Engineer: Let's start from the two chains. The target is the C3H1-type domain-containing protein from Phytophthora parasitica, possibly just one domain of it: MIPQNIRNQIPVIDGTQVCVRFQSVKGCSFAKCKQRHEIHRLPDEVVAWLTGLHGGLKSEHPQRE
The binder is a nanobody of 121 residues, and this is the starting design: QVQLVESGGGSVQAGGSLRLSCAASGYVSSIILMAWFRQAPGKGDERVAVIIPSIGYTNYADSVKGRFTISQDNAKNTVYLQMNSLKPEDTALYYCASFDRDSIRKQEFNWGQGTQVTVSS

The two are predicted to dock like this:
Amino acid sequence: MIPQNIRNQIPVIDGTQVCVRFQSVKGCSFAKCKQRHEIHRLPDEVVAWLTGLHGGLKSEHPQRE
Amino acid sequence: QVQLVESGGGSVQAGGSLRLSCAASGYVSSIILMAWFRQAPGKGDERVAVIIPSIGYTNYADSVKGRFTISQDNAKNTVYLQMNSLKPEDTALYYCASFDRDSIRKQEFNWGQGTQVTVSS
């Protein structure tokens, strides 16, 4: 479960939240995920949280080199 | 470049307390997240505590929850790990890490060299 202070930072596109786990090398493991499964830029704090606790950004993510 | 220097390690009896410090220097204005890790003999690295001050986020390993507290000095680029009710199992090399805006691009942490904590029964 994503903590509230991280969830508050996650982008919403057309009323649907971007899937943060989809942005990571581990991907999204929820078979019926309703969040947007597309690559999006994230706030610095969300990237730090994702990298520190959840494996870091996908290799194709535009925020990495 | 961010440089990290740990201090405050030492030897203490079980049940005692220690306070570790991690002083960051260099390009510190870009630091987003600070963390404490530990490595015990014969074990892999364990993430002990994490802080993202800008959003008030902290996280602790289950093994230290309720006993350890991560905090940051408002005026300094220093984070602390207050370690209470220490157990022999807490014996390890403790080291800090930082994640800054350059870390995002590289997907790499900056690492300190570590400070030894030894807890005697």
How does it sit?

Analyst: All three CDR loops take part. CDR1 places I32 and L33 on the target helix around D44, E45 and A48. CDR2 covers W49 and L53 and reaches N5 and I6 near the target's N-terminus. CDR3 runs from V47 and T51 to the C-terminal tail, where binder R105 pairs with target E65. Binder numbers simply count along the chain, not by an antibody scheme. Everything here, poses and outcomes alike, comes from a structure prediction model, and no experiment has tested it.

Engineer: The first design carries two CDR2 edits, I52R and G56A. I52 packs against target E45 and W49, and G56 makes a backbone hydrogen bond to N5. Does the pair make this a better binder?

Analyst: No, a much worse one, by prediction. The model no longer settles on a pose it trusts, so there are no new contacts to read. One possible reason is that R52 puts a long, charged chain where a compact greasy one met W49. The edits came together, so neither can be blamed alone. The starting design remains the incumbent.

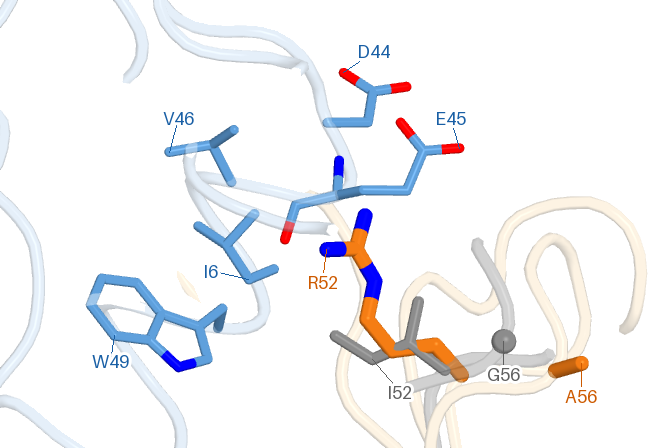
Close-up of I52R and G56A laid onto the earlier design's pose, with old side chains gray, new ones orange and target residues I6, D44, E45, V46 and W49 blue. Each close-up shows one of several predicted models, with close polar atoms joined by dashes; the discussion ignores those that don't recur across predictions.

Engineer: Next is F99G, in CDR3. F99 packs on target V47, A48 and T51. Is this variant an improvement over the incumbent?

Analyst: No, it's predicted to be a big step backward. Again the model finds no placement it is sure of. Glycine has no side chain, so the likely loss is the aromatic bulk that covered that patch of helix. F99 stays.

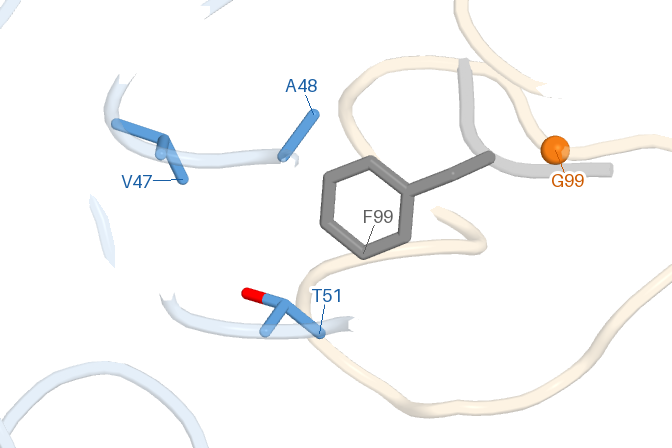
Close-up of F99G, with target residues V47, A48 and T51.

Engineer: Back to CDR2 for S54R. S54 hydrogen-bonds to target E45. Does the edit leave the predicted affinity intact?

Analyst: No, predicted affinity increases, by a plain margin. R54 now packs on E45 and forms a salt bridge with it. Some neighbors give ground: I55 leaves E45, Y57 leaves N5 and F109 leaves G52. The probable gain is charge, a positive side chain facing a negative one. S54R is carried forward.

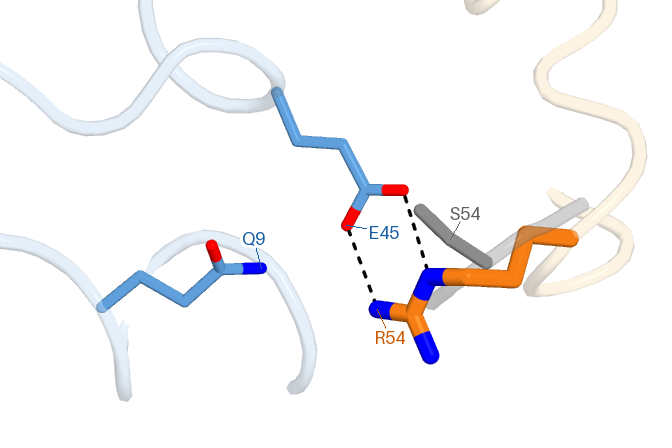
Close-up of S54R, with target residues Q9 and E45.

Engineer: The next design combines L33A in CDR1 with R54N in CDR2. L33 packs on target A48, and R54 holds that salt bridge to E45. My colleague thinks this variant binds more poorly than the incumbent. Is that true?

Analyst: Yes, your colleague is right as far as the model goes, and the predicted drop is large. A33 hardly reaches A48, while N54 still packs on E45 and hydrogen-bonds to it. I55 and G56 pick up contacts, but I32 loses A48, V50 loses L53, and R105 loses its backbone bond to E65. Both edits shorten a side chain and one removes a charge, which may be the cause, though their shares can't be separated. The incumbent keeps L33 and R54.

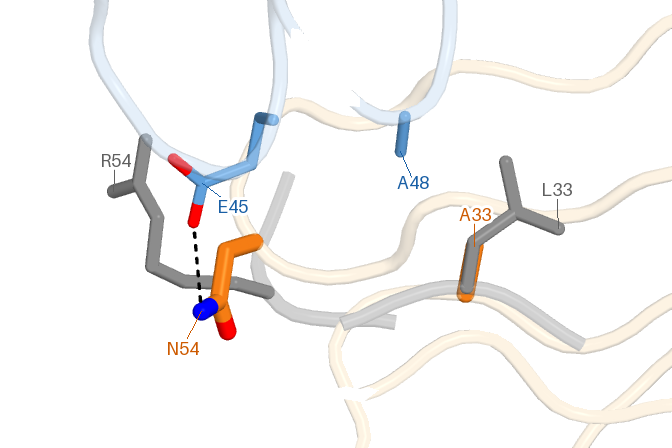
Close-up of R54N and L33A, the old binder laid onto the new pose, with target residues E45 and A48.

Engineer: Now two CDR3 edits, R105Q and Q107L. R105 has a salt bridge, packing and a backbone-to-backbone hydrogen bond, all with target E65. Q107 packs on G56, L57 and R64, and its side chain hydrogen-bonds to the backbone of L57. Does this variant retain less affinity than the incumbent?

Analyst: Yes, it's predicted to retain far less. No reliable pose emerges, so the new contacts are unknown. Glutamine carries no charge to pair with E65, which may matter, but Q107L changed at the same time. Neither edit is kept.

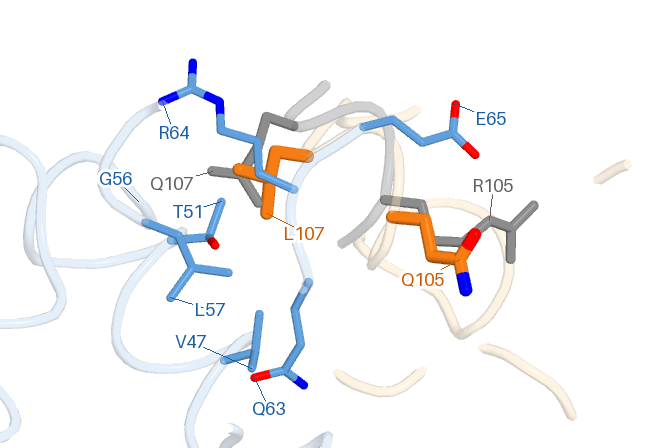
Close-up of Q107L and R105Q, with target residues V47, T51, G56, L57, Q63, R64 and E65.

Engineer: Two more in CDR2: V50L and Y57F. V50 packs on target L53. Y57 packs on P3 and W49 and also hydrogen-bonds to W49. What's the pair likely to do to binding?

Analyst: Likely enhance it, with a plain predicted gain. L50 reaches G52 as well as L53, and F57 keeps P3 and W49 but gives up the hydrogen bond. R47, in the framework, stops packing on L53. Leucine's larger greasy surface could help, and phenylalanine preserves the aromatic ring, but the credit belongs to the pair. Both edits join S54R in the incumbent.

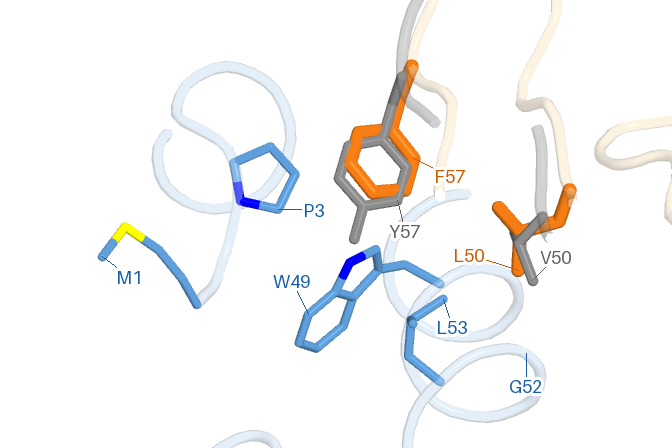
Close-up of Y57F and V50L, with target residues M1, P3, W49, G52 and L53.

Engineer: The next design has F57Y, which restores the original tyrosine, and R105Y. F57 packs on target P3 and W49, and R105 is still paired with E65. Does this make a better binder?

Analyst: No, a much worse one in the model's view, even though contacts are added. Y57 packs on P3, W49 and L53. Y105 packs on D44, V47, L57, Q63 and E65, hydrogen-bonds to D44 and Q63, and keeps the backbone bond to E65. What it can't keep is the salt bridge, a plausible reason for the fall, though F57Y may contribute. The incumbent stands.

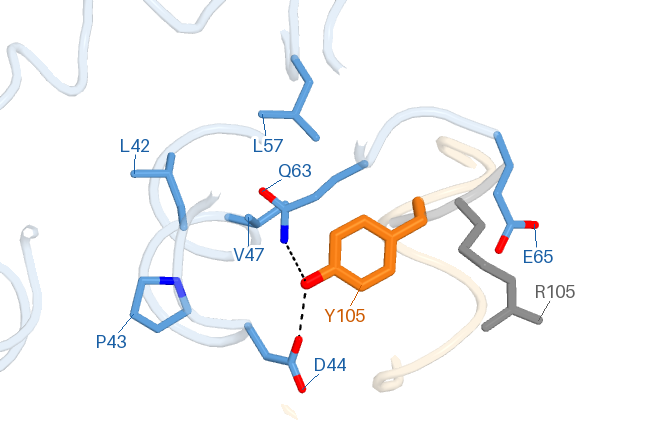
Close-up of R105Y, with target residues L42, P43, D44, V47, L57, Q63 and E65.

Engineer: K106R sits right beside it in CDR3. K106 only grazes target E65. Is this variant an improvement over the incumbent?

Analyst: No, it's predicted to be on par. R106 makes no lasting contact with the target. One positive side chain replaces another at the edge of the interface, so little change is unsurprising. The incumbent keeps K106.

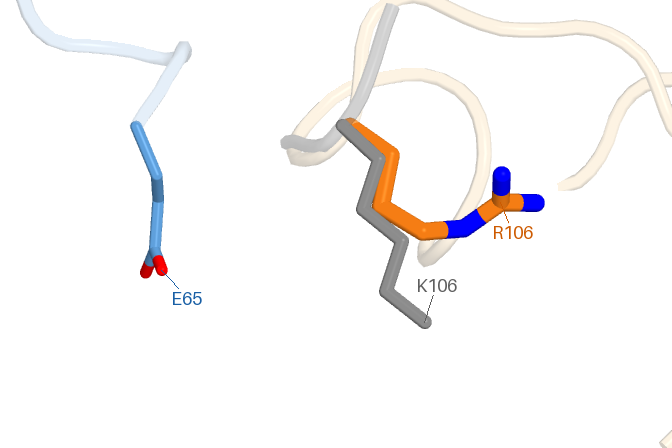
Close-up of K106R, with target residue E65.

Engineer: Then I52Y in CDR2 with Q107F in CDR3. I52 packs on target E45 and W49. Q107 packs on G56, L57 and R64, with its side chain bonded to the L57 backbone. Is the predicted affinity left intact?

Analyst: No, predicted affinity drops, and sharply. The model can't place this variant with confidence. Both new side chains are bulky aromatics, and there may not be room for them, but the pair doesn't show which one does the harm. Both are dropped.

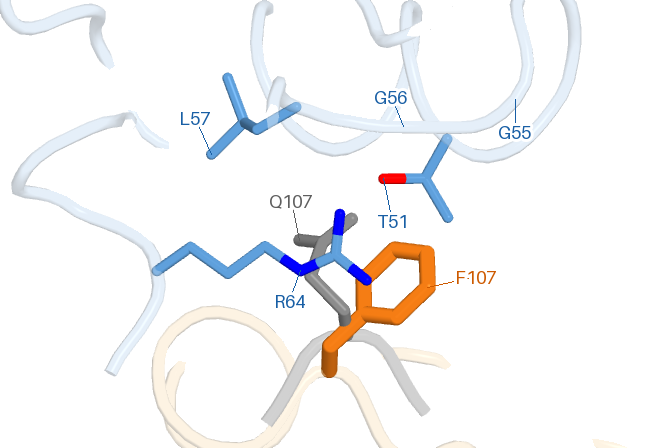
Close-up of Q107F, with target residues T51, G55, G56, L57 and R64.

Engineer: I55F is next, also in CDR2, where I55 packs on target N5 and I6. My colleague expects it to bind more poorly than the incumbent. Do you agree?

Analyst: No, binding is predicted to be comparable. F55 still covers N5 and I6 and adds P3 and E45. One hydrophobic side chain replaces another, and the extra reach brings no visible gain. The incumbent keeps I55.

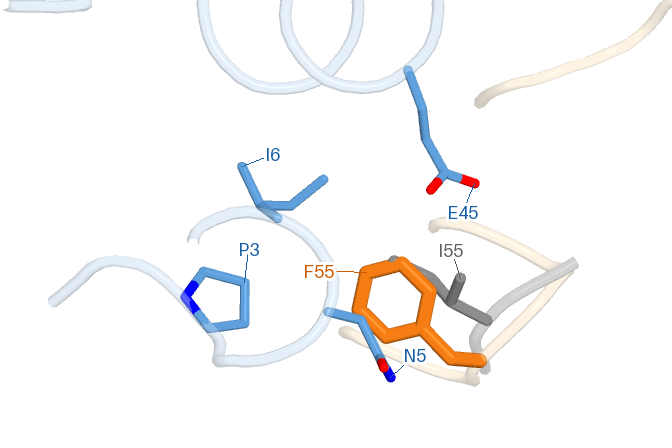
Close-up of I55F, with target residues P3, N5, I6 and E45.

Engineer: Q107 again, now as Q107N. The old residue still packs on target G56, L57 and R64 and bonds to the L57 backbone. Does this variant retain less affinity than the incumbent?

Analyst: No, it's predicted to hold more, by a plain margin. Yet N107 packs only on R64, and the bond to L57 is gone. The contacts don't explain the gain. Asparagine is a shorter version of the same polar side chain, and that is as far as the evidence goes. Q107N is carried forward.

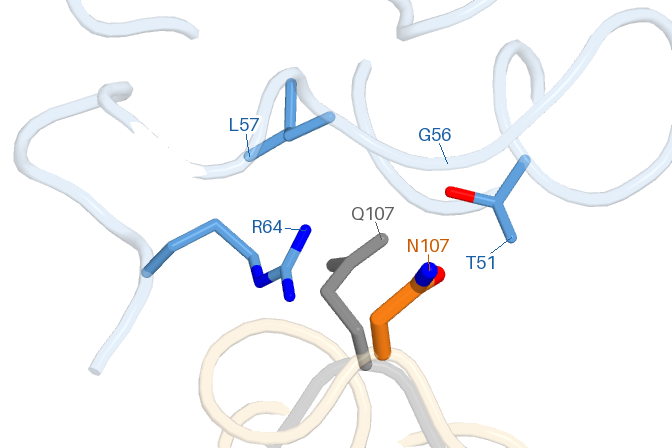
Close-up of Q107N, with target residues T51, G56, L57 and R64.

Engineer: Now R105H by itself, with R105 still holding target E65 by salt bridge, packing and backbone bond. What's it likely to do to binding?

Analyst: Likely diminish it, and by a lot, according to the prediction. H105 still packs on E65, keeps the backbone bond there, and its side chain gains a hydrogen bond to the backbone of Q63. R54 also packs on E45 again. The salt bridge is missing, and histidine is mostly uncharged at neutral pH, which probably accounts for the loss. R105 stays.

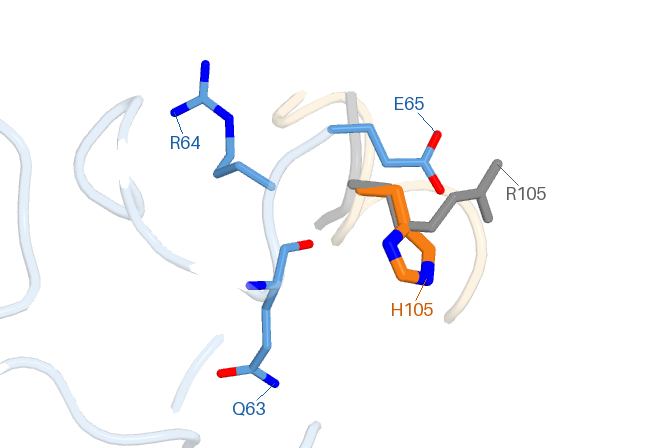
Close-up of R105H, with target residues Q63, R64 and E65.

Engineer: The next design removes two CDR3 arginines with R101G and R105S. R101 packs on target D44 and forms a salt bridge with it, and R105 does the same with E65. Does that make a better binder?

Analyst: No, a worse one by prediction. G101 scarcely meets D44, while S105 keeps its packing and backbone bond to E65. Both salt bridges are lost, a likely cause, but the design doesn't divide the damage between them. The incumbent is unchanged.

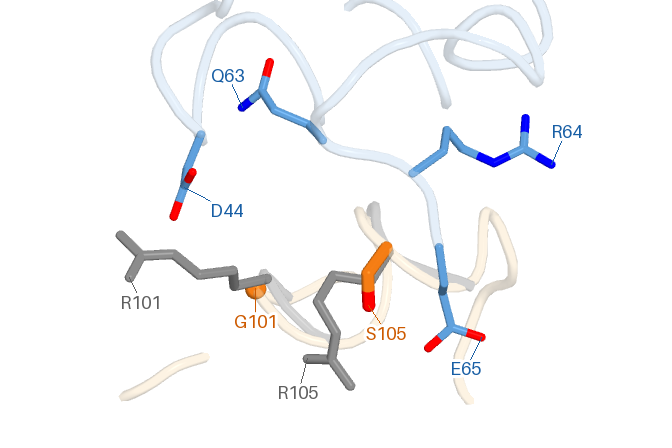
Close-up of R105S and R101G, with target residues D44, Q63, R64 and E65.

Engineer: I32L in CDR1 comes with L50V in CDR2, which undoes an earlier edit. I32 packs on target D44, E45 and A48, and L50 on G52 and L53. Is this variant an improvement over the incumbent?

Analyst: No, the prediction puts it on par. L32 keeps D44 and A48 but loses E45. V50 keeps L53 but loses G52, which R47 now packs against. All of these side chains are hydrophobic and similar in size, which may be why little changes. An effect of one edit could still hide behind the other. The incumbent keeps I32 and L50.

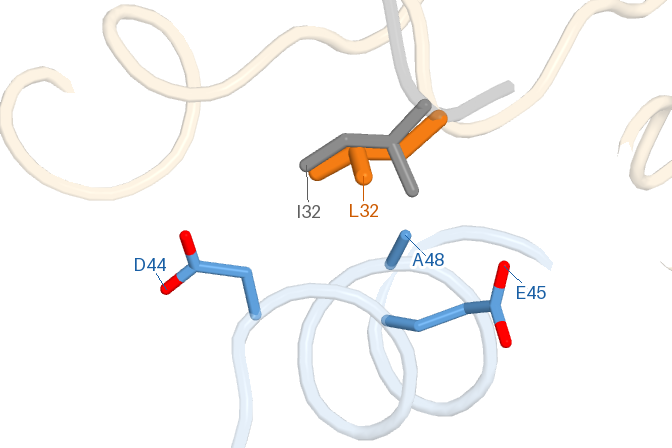
Close-up of I32L, with target residues D44, E45 and A48.

Engineer: R105I, then, against the same salt bridge, packing and backbone bond to target E65. Does it leave the predicted affinity intact?

Analyst: No, predicted affinity drops by a plain amount. I105 loses all three E65 contacts and makes a backbone hydrogen bond to R64 instead. R101 also stops packing on D44. An uncharged, greasy side chain can't replace arginine's pairing with an acid, which is the likely problem. R105 stays again.

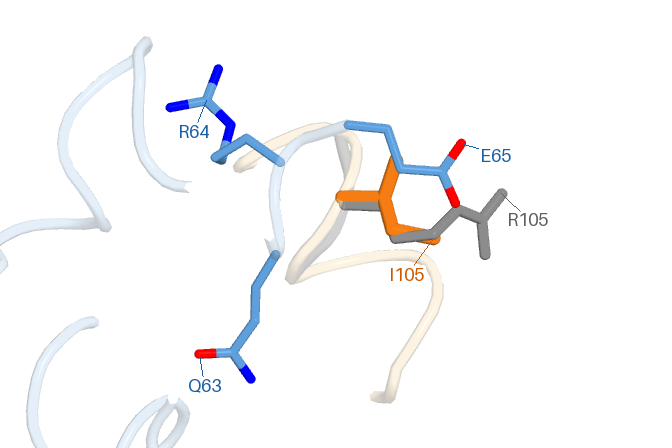
Close-up of R105I, with target residues Q63, R64 and E65.

Engineer: And R105W, which puts a large aromatic in place of the arginine that pairs with target E65. My colleague thinks it binds more poorly than the incumbent. Is that so?

Analyst: Yes, your colleague's view matches the prediction, and the fall is large. W105 packs on D44, V47, Q63 and E65 and keeps the backbone bond to E65, while R54 regains packing on E45. The added surface doesn't make up for the lost salt bridge, if that is indeed the cause. The edit is not kept.

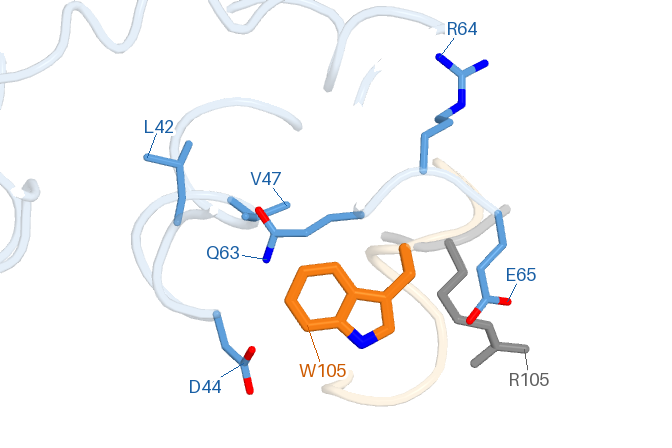
Close-up of R105W, with target residues L42, D44, V47, Q63, R64 and E65.

Engineer: So which design is the overall best?

Analyst: The one that arrived with Q107N. It carries S54R, V50L, Y57F and Q107N, and it's predicted to bind far better than the starting design, with a confidently modelled interface. Its sequence is: QVQLVESGGGSVQAGGSLRLSCAASGYVSSIILMAWFRQAPGKGDERVALIIPRIGFTNYADSVKGRFTISQDNAKNTVYLQMNSLKPEDTALYYCASFDRDSIRKNEFNWGQGTQVTVSS

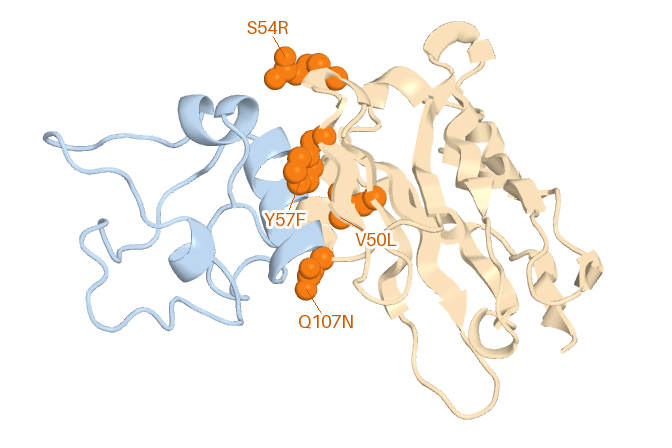
The whole final complex, target pale blue and binder pale orange, with the side chains that differ from the start as orange spheres.

Engineer: What does this target want from a binder?

Analyst: The predictions favor positive charge facing its acids, and hydrophobic side chains over the helix between them. Position 105 is the clearest case. Arginine pairs with E65, and histidine, isoleucine and tryptophan each lose ground on their own. Glutamine, tyrosine and serine also lose, though alongside other edits. Arginine at 54 is favored over serine, facing E45. R101 pairs with D44 and looks worth keeping, but it was only removed together with R105.

Engineer: And the hydrophobic positions?

Analyst: Keep F99, since glycine there is predicted to be very costly. Isoleucine at 52 looks sound against W49; arginine and tyrosine both failed there, but always with a second edit. L33 also seems worth keeping, with the same caution. Positions 32 and 50 appear to accept similar aliphatic side chains, and 55 takes isoleucine or phenylalanine. At 57, phenylalanine arrived in a winning pair, so its own share is unknown.

Engineer: What should a designer avoid?

Analyst: Trading the arginine at 105 for extra surface. Tyrosine and tryptophan there touch more of the target and are still predicted to do much worse. At 107, the predictions favor asparagine over glutamine, while leucine and phenylalanine appeared only in failed pairs. Position 106 offers little either way. And don't judge a design by how much it touches: Q107N gives up contacts and is still predicted to bind better.